User: The target is the cytochrome c-type biogenesis protein CcmF C-terminal domain-containing protein from Luteolibacter luteus.

Target sequence: MNPKPLHRSITFWSGIFVMGFITWAWRDSSMMTSGTHVGRVAGMNCEGFVGIRWFQKDTFFAQASFRRPLRSATRTPSFPIARIALVRGQGLPVDKHPSKRIPGLSEQNRIIGEMSYLRSENWIIFIPHWLLILAVAGTWAGVMAWRRRRIEKGLKGSSMGG

Starting minibinder: GLSEEEIEEKLFDRMVKKALEEGIDRDTAVVAIAFLMIEESPDAIEVTYKLGEGQEEVFEKLKEIMEEVKEEVEEELN

The predicted pose of the binder on its target:
Amino acid sequence: MNPKPLHRSITFWSGIFVMGFITWAWRDSSMMTSGTHVGRVAGMNCEGFVGIRWFQKDTFFAQASFRRPLRSATRTPSFPIARIALVRGQGLPVDKHPSKRIPGLSEQNRIIGEMSYLRSENWIIFIPHWLLILAVAGTWAGVMAWRRRRIEKGLKGSSMGG
Amino acid sequence: GLSEEEIEEKLFDRMVKKALEEGIDRDTAVVAIAFLMIEESPDAIEVTYKLGEGQEEVFEKLKEIMEEVKEEVEEELN
């Protein structure tokens, strides 16, 4: 009798669906920028990354959502590459903002520039889609390997038969 | 001349500066102005929002600032 065929099938397909969803979001981020904001937390999907932003104090919006075409969509690869980053506000004066002067700025770098005007209690983390895929695939593979070892122990020891 | 990205950056910087001169909180100005530039984009598909308590006057002031800055930048580009 094969142990846990249903559970193994469910775990296998769950990992595939999660990776499929992240891949779809990654492709979507090459064409669209999307975001939602509730209370002090905002999330966005854009140009190869997921952004999670925390606001320190009373926010201007109680709620907000948007979805619009990415301005650089025609020049952006189908699966854009962003970098992992954690960025905090710097409270810089408007005229002391050198990073905002670079033409063709990526959305990640543009948002980092906007963060420079904010006080240091504000922060954003950028999580690239490629890293999310890698993390999920690694977790999925680890769970499969762990379950394989459990099955092997159960077959040899018979103690798993209880 | 200037690219759309450079024009938008110029607009953003001036609007934030004027908002700060008007006494609007820095974080409020940056967040609200960034959103207003999205809302004014002709290609935006879905834009919804609910303002925080007591923010209607600030929002209207920022819209006035945006129109003023647009006129200033347009004159400079002529």

Advisor: All structures and binding effects here are predicted from computer models, not measured.

User: What does Glu46Gly do to the binder?

Advisor: The calculation is indifferent, so the starting design stays. This strand position hydrogen-bonds to the target's Arg67 through its backbone, which glycine can do too.

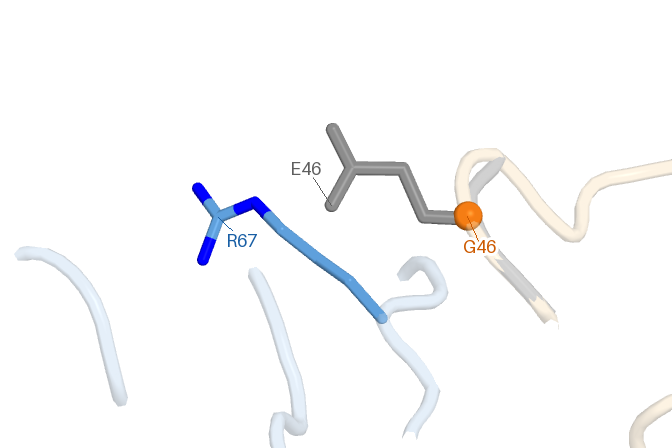
Glu46Gly beside the target's Arg67, with the old side chain gray, the new one orange and target residues blue. Only one of the repeated predictions is pictured each time, with dashes for its possible hydrogen bonds; the description keeps to bonds found in a majority of the models.

User: What about Phe35Tyr?

Advisor: It comes out about level and is not kept. On the binder's second helix, Phe35 rests against the target's Phe61 and Ala64. Tyrosine preserves that, reaches Phe66 and hydrogen-bonds to His37, yet the extra contacts bring no predicted advantage.

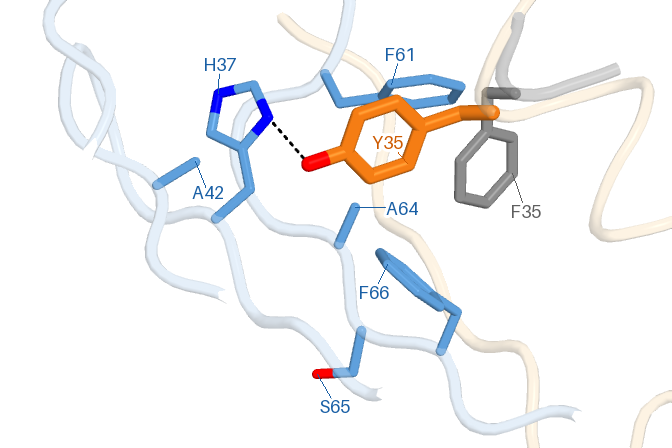
Phe35Tyr with the target's His37, Phe61, Ala64 and Phe66.

User: And Phe35Leu with Leu51Tyr?

Advisor: The calculation disfavors the pair, so it is dropped. Leu35 trades the target's Ala64 for Phe66, while Tyr51, on the binder's strand, keeps Phe61 but loses Phe60. The fit around these rings may suffer from either change.

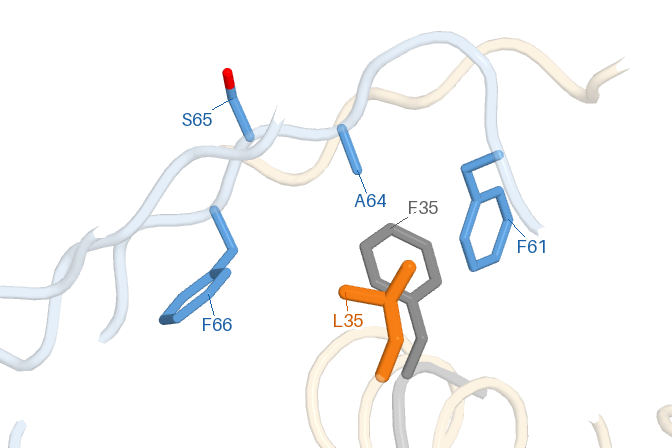
Phe35Leu with the target's Phe61, Ala64 and Phe66.

User: How do Glu9Asp and Phe59Tyr fare?

Advisor: They are favored, and both enter the best design so far. On the first helix, Glu9 lay against the target's Lys100, whereas the shorter aspartate only grazes Lys100 and Arg110. On the third, Tyr59 meets the target's Phe60 as phenylalanine did. The binder's Phe35 and Leu62 pick up contacts, but nothing clearly explains the gain or assigns it to one change.

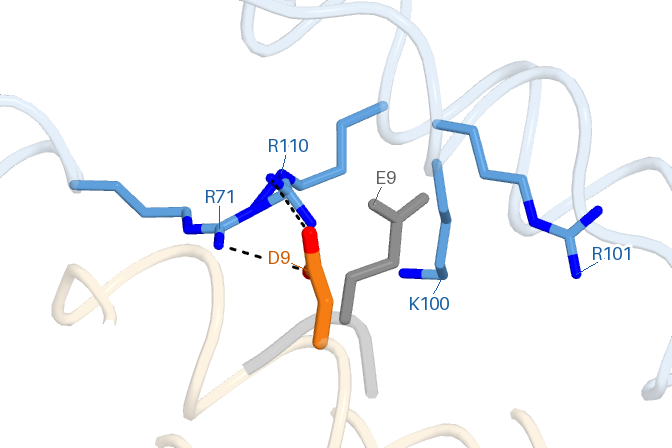
Glu9Asp with the target's Lys100, Arg101 and Arg110.

User: What happens with Leu20Ile and Tyr49Phe?

Advisor: The prediction hardly moves, and neither is adopted. Both side chains at binder position 20 just brush the target's Val94. On the strand, Phe49 covers the target's Phe61 and Ala64 as tyrosine did, suggesting the hydroxyl is dispensable.

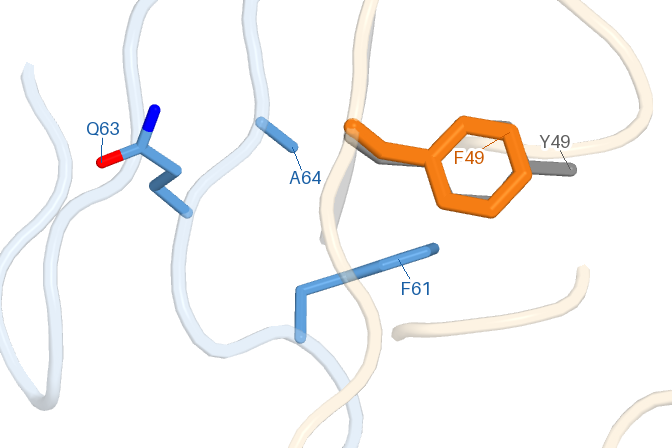
Tyr49Phe with the target's Phe61 and Ala64.

User: What does Lys17Trp do?

Advisor: This change is favored by the calculation and carried forward. Lys17, on the first helix, scarcely reached the target's Val94. Tryptophan lies against Val94, Asp95 and Lys96, its broad ring probably covering this loop better than a slender chain can. The binder's Asp9 also gains a hydrogen bond to the backbone of the target's Gly104.

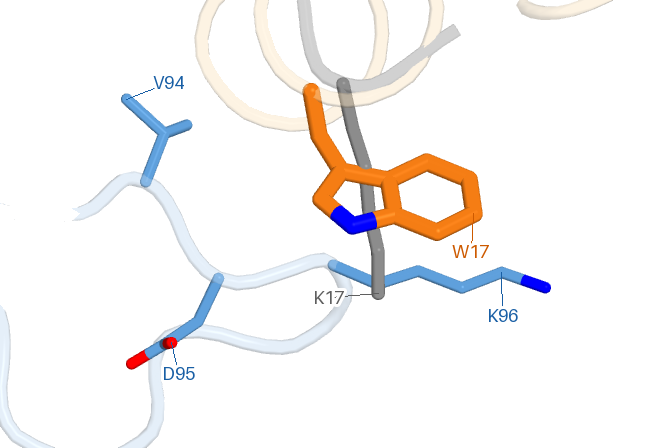
Lys17Trp with the target's Val94, Asp95 and Lys96.

User: And Trp17Arg at that position?

Advisor: Arginine is disfavored, so tryptophan stays. Of those three target loop residues, it touches only Asp95, and the bond to Gly104 disappears. A positive charge near Asp95 apparently cannot replace the ring's packing.

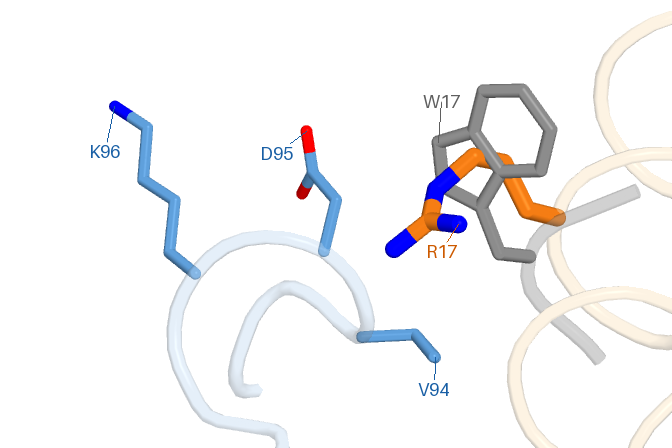
Trp17Arg with the target's Val94, Asp95 and Lys96.

User: What about Glu5Arg with Glu8Gly?

Advisor: The calculation has no real preference, and the pair is set aside. Early in the first helix, both glutamates contacted the target's Arg71, Glu8 through a salt bridge. Gly8 makes no lasting contact, while Arg5 forms salt bridges with the target's Glu47 and Glu107 and hydrogen-bonds to Leu105's backbone. Gains and losses may cancel.

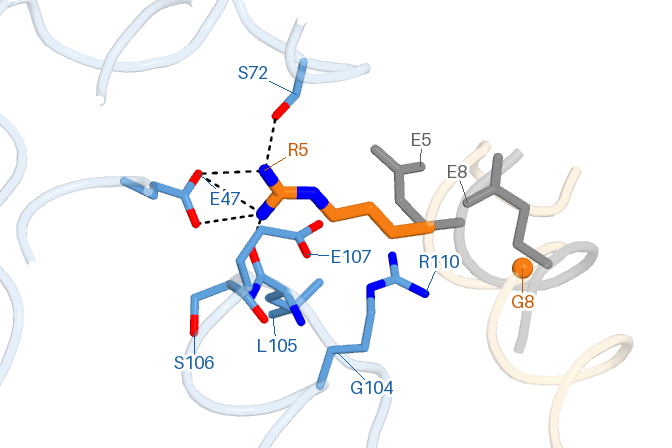
Glu5Arg and Glu8Gly with the target's Glu47, Leu105 and Glu107.

User: How does the strand take Tyr49Ile and Lys50Gln?

Advisor: The result is roughly a tie, leaving the best design so far unchanged. Ile49 holds the target's Phe61 but lets go of Ala64. Gln50 retains the backbone bonds to the target's Ala62 and Gln63 and adds packing against them, so the strand pairing survives.

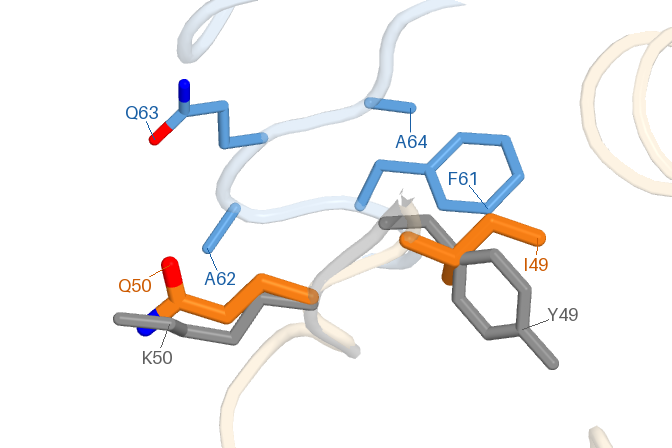
Lys50Gln and Tyr49Ile with the target's Phe61, Ala62, Gln63 and Ala64.

User: And Val30Ile with Ile45Arg?

Advisor: These are strongly disfavored and discarded. Val30, on the second helix, sat against the target's Leu118, while Ile45, on the strand, touched Met32 and paired with Arg67's backbone. The variant cannot be placed reliably on the target, so its contacts are unknown. Crowding at 30 or a positive charge near Arg67 could be responsible.

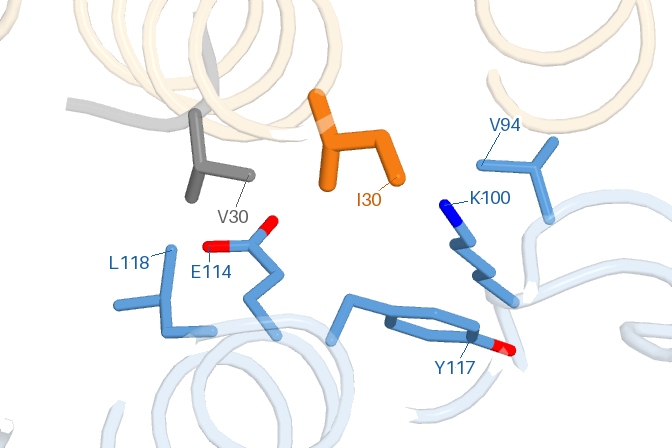
Val30Ile with the target's Glu114, Tyr117 and Leu118.

User: What comes of Asp13Glu and Ile38Leu?

Advisor: The calculation disfavors them, and neither is kept. On the first helix, Glu13 preserves aspartate's salt bridge to the target's Arg101 and hydrogen bond to Tyr117, but no longer packs against either. On the second, Leu38 meets the target's Phe66 and Arg68 as isoleucine did. The longer acid may fit less snugly, though the round cannot separate the changes.

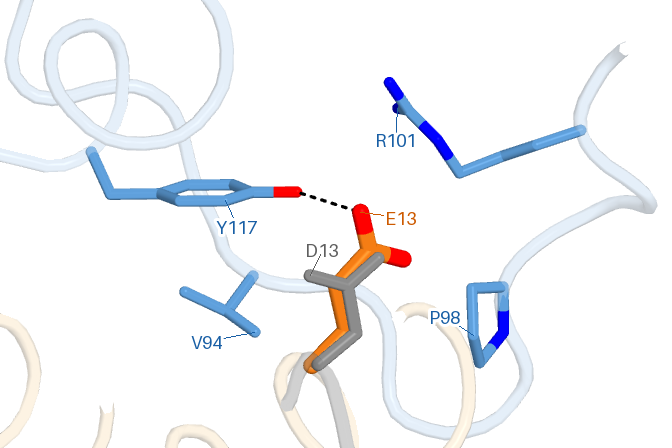
Asp13Glu with the target's Pro98, Arg101 and Tyr117.

User: What if Tyr49Phe comes with Gln55Lys?

Advisor: That is neither favored nor disfavored, so it is passed over. Phe49 again matches tyrosine's contacts. On the third helix, Lys55 stays against the target's Phe60 and adds a salt bridge to Asp58, without predicted benefit.

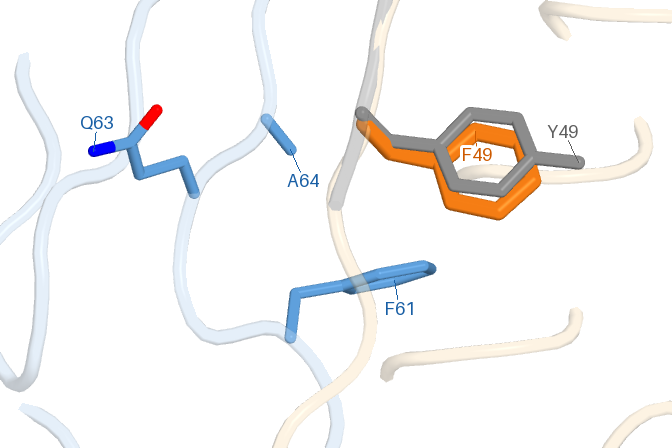
Tyr49Phe with the target's Phe61, Gln63 and Ala64.

User: How about Asp13Gly with Phe35Tyr?

Advisor: This combination is disfavored and left behind. Glycine gives up aspartate's hold on the target's Pro98, Arg101 and Tyr117, while Tyr35 keeps Phe61, Ala64 and Phe66 but loses Ser65. Phe35Tyr alone was neutral in the starting design, making Asp13Gly the likelier cause, and glycine also tends to destabilize helices.

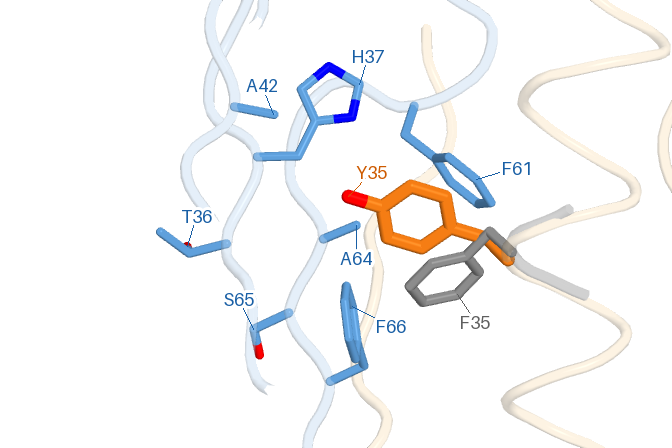
Phe35Tyr with the target's Phe61, Ala64, Ser65 and Phe66.

User: What do Ala32Gly and Gln55Tyr do?

Advisor: They make little difference to the calculation and are not retained. On the second helix, losing alanine's methyl group leaves position 32 almost clear of the target's Phe60. Tyr55 keeps glutamine's contact with that ring and adds the target's Thr59, perhaps compensating.

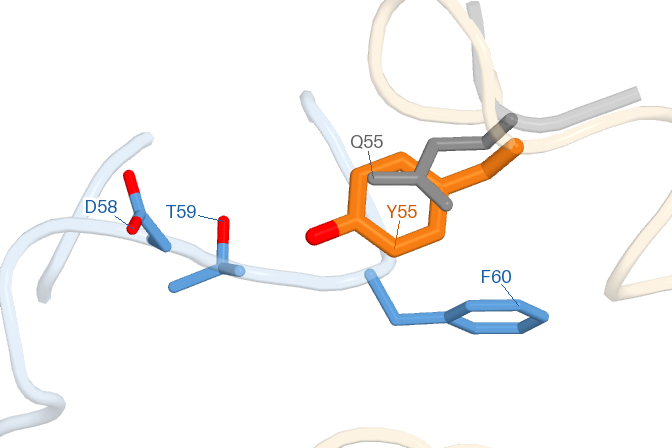
Gln55Tyr with the target's Thr59 and Phe60.

User: And Ala32Tyr with Tyr49Phe?

Advisor: The calculation favors this pair, and both join the best design so far. Where alanine touched only the target's Phe60, Tyr32 packs against Phe60 and Phe61 and hydrogen-bonds to Phe60's backbone. Phe49 keeps tyrosine's contacts. A ring with a polar tip plausibly suits this aromatic loop, but neither change is tested alone, so the gain belongs to the pair.

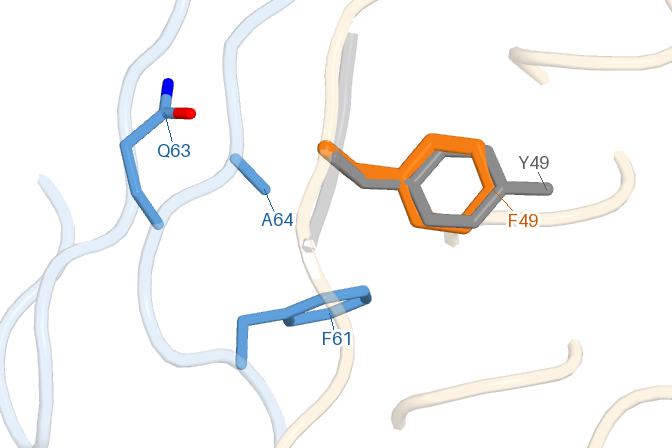
Tyr49Phe beside the target's Phe61 and Ala64.

User: What about Trp17Lys with Lys50Glu?

Advisor: Together they are disfavored, and both are dropped. Lys17 only skims the target's Asp95, surrendering tryptophan's loop packing, and the binder's Asp13 loses its salt bridge to the target's Arg101. Glu50 makes the same contacts as lysine. The earlier single changes at 17 point to the missing ring as the probable cause.

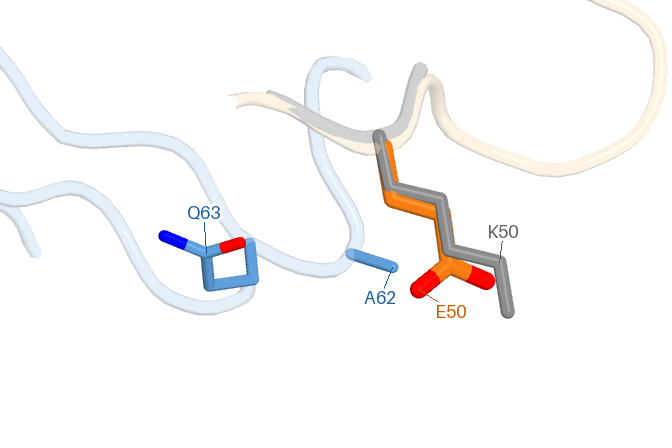
Lys50Glu with the target's Ala62 and Gln63.

User: Which design is best overall?

Advisor: The one carrying Glu9Asp, Lys17Trp, Ala32Tyr, Tyr49Phe and Phe59Tyr. The calculation strongly favors it over the start, and its interface is predicted with confidence.

Final sequence: GLSEEEIEDKLFDRMVWKALEEGIDRDTAVVYIAFLMIEESPDAIEVTFKLGEGQEEVYEKLKEIMEEVKEEVEEELN

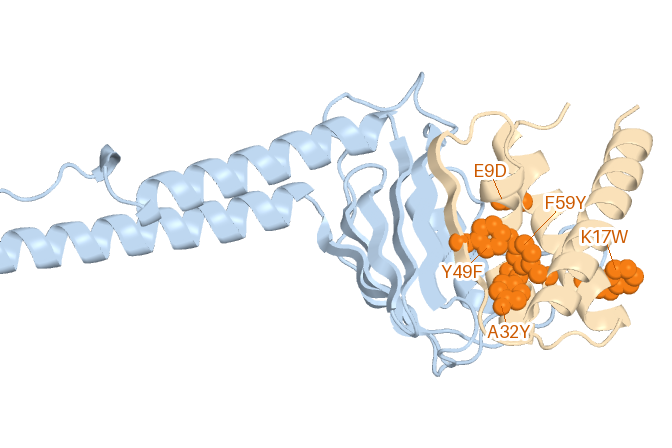
The final complex, with the target pale blue, the binder pale orange and side chains that differ from the start as orange spheres.

User: What does this target want from a binder?

Advisor: On the binder's first helix, the predictions favor a broad ring, Trp17, against the target's Val94 to Lys96 loop, and short acids, Asp9 and Asp13, near its Arg101. The binder's Phe12 and Asp13 meet the target's Tyr117, while Asp27 on the second helix forms a salt bridge with Arg119.

Around the target's Phe60 and Phe61, the favored design places nonpolar and aromatic side chains: Val31, Tyr32, Phe35, Phe49 and Leu51. Position 35 also tolerates tyrosine. The binder's strand pairs with target residues 62 to 67 mainly through backbone bonds, which probably explains the latitude at 46 and 50.

The predictions argue against lysine or arginine at binder position 17. With blame less certain, they also discourage replacing Asp13, combining Phe35Leu with Leu51Tyr and, above all, combining Val30Ile with Ile45Arg. Extra hydrogen bonds or salt bridges do not reliably improve predicted binding.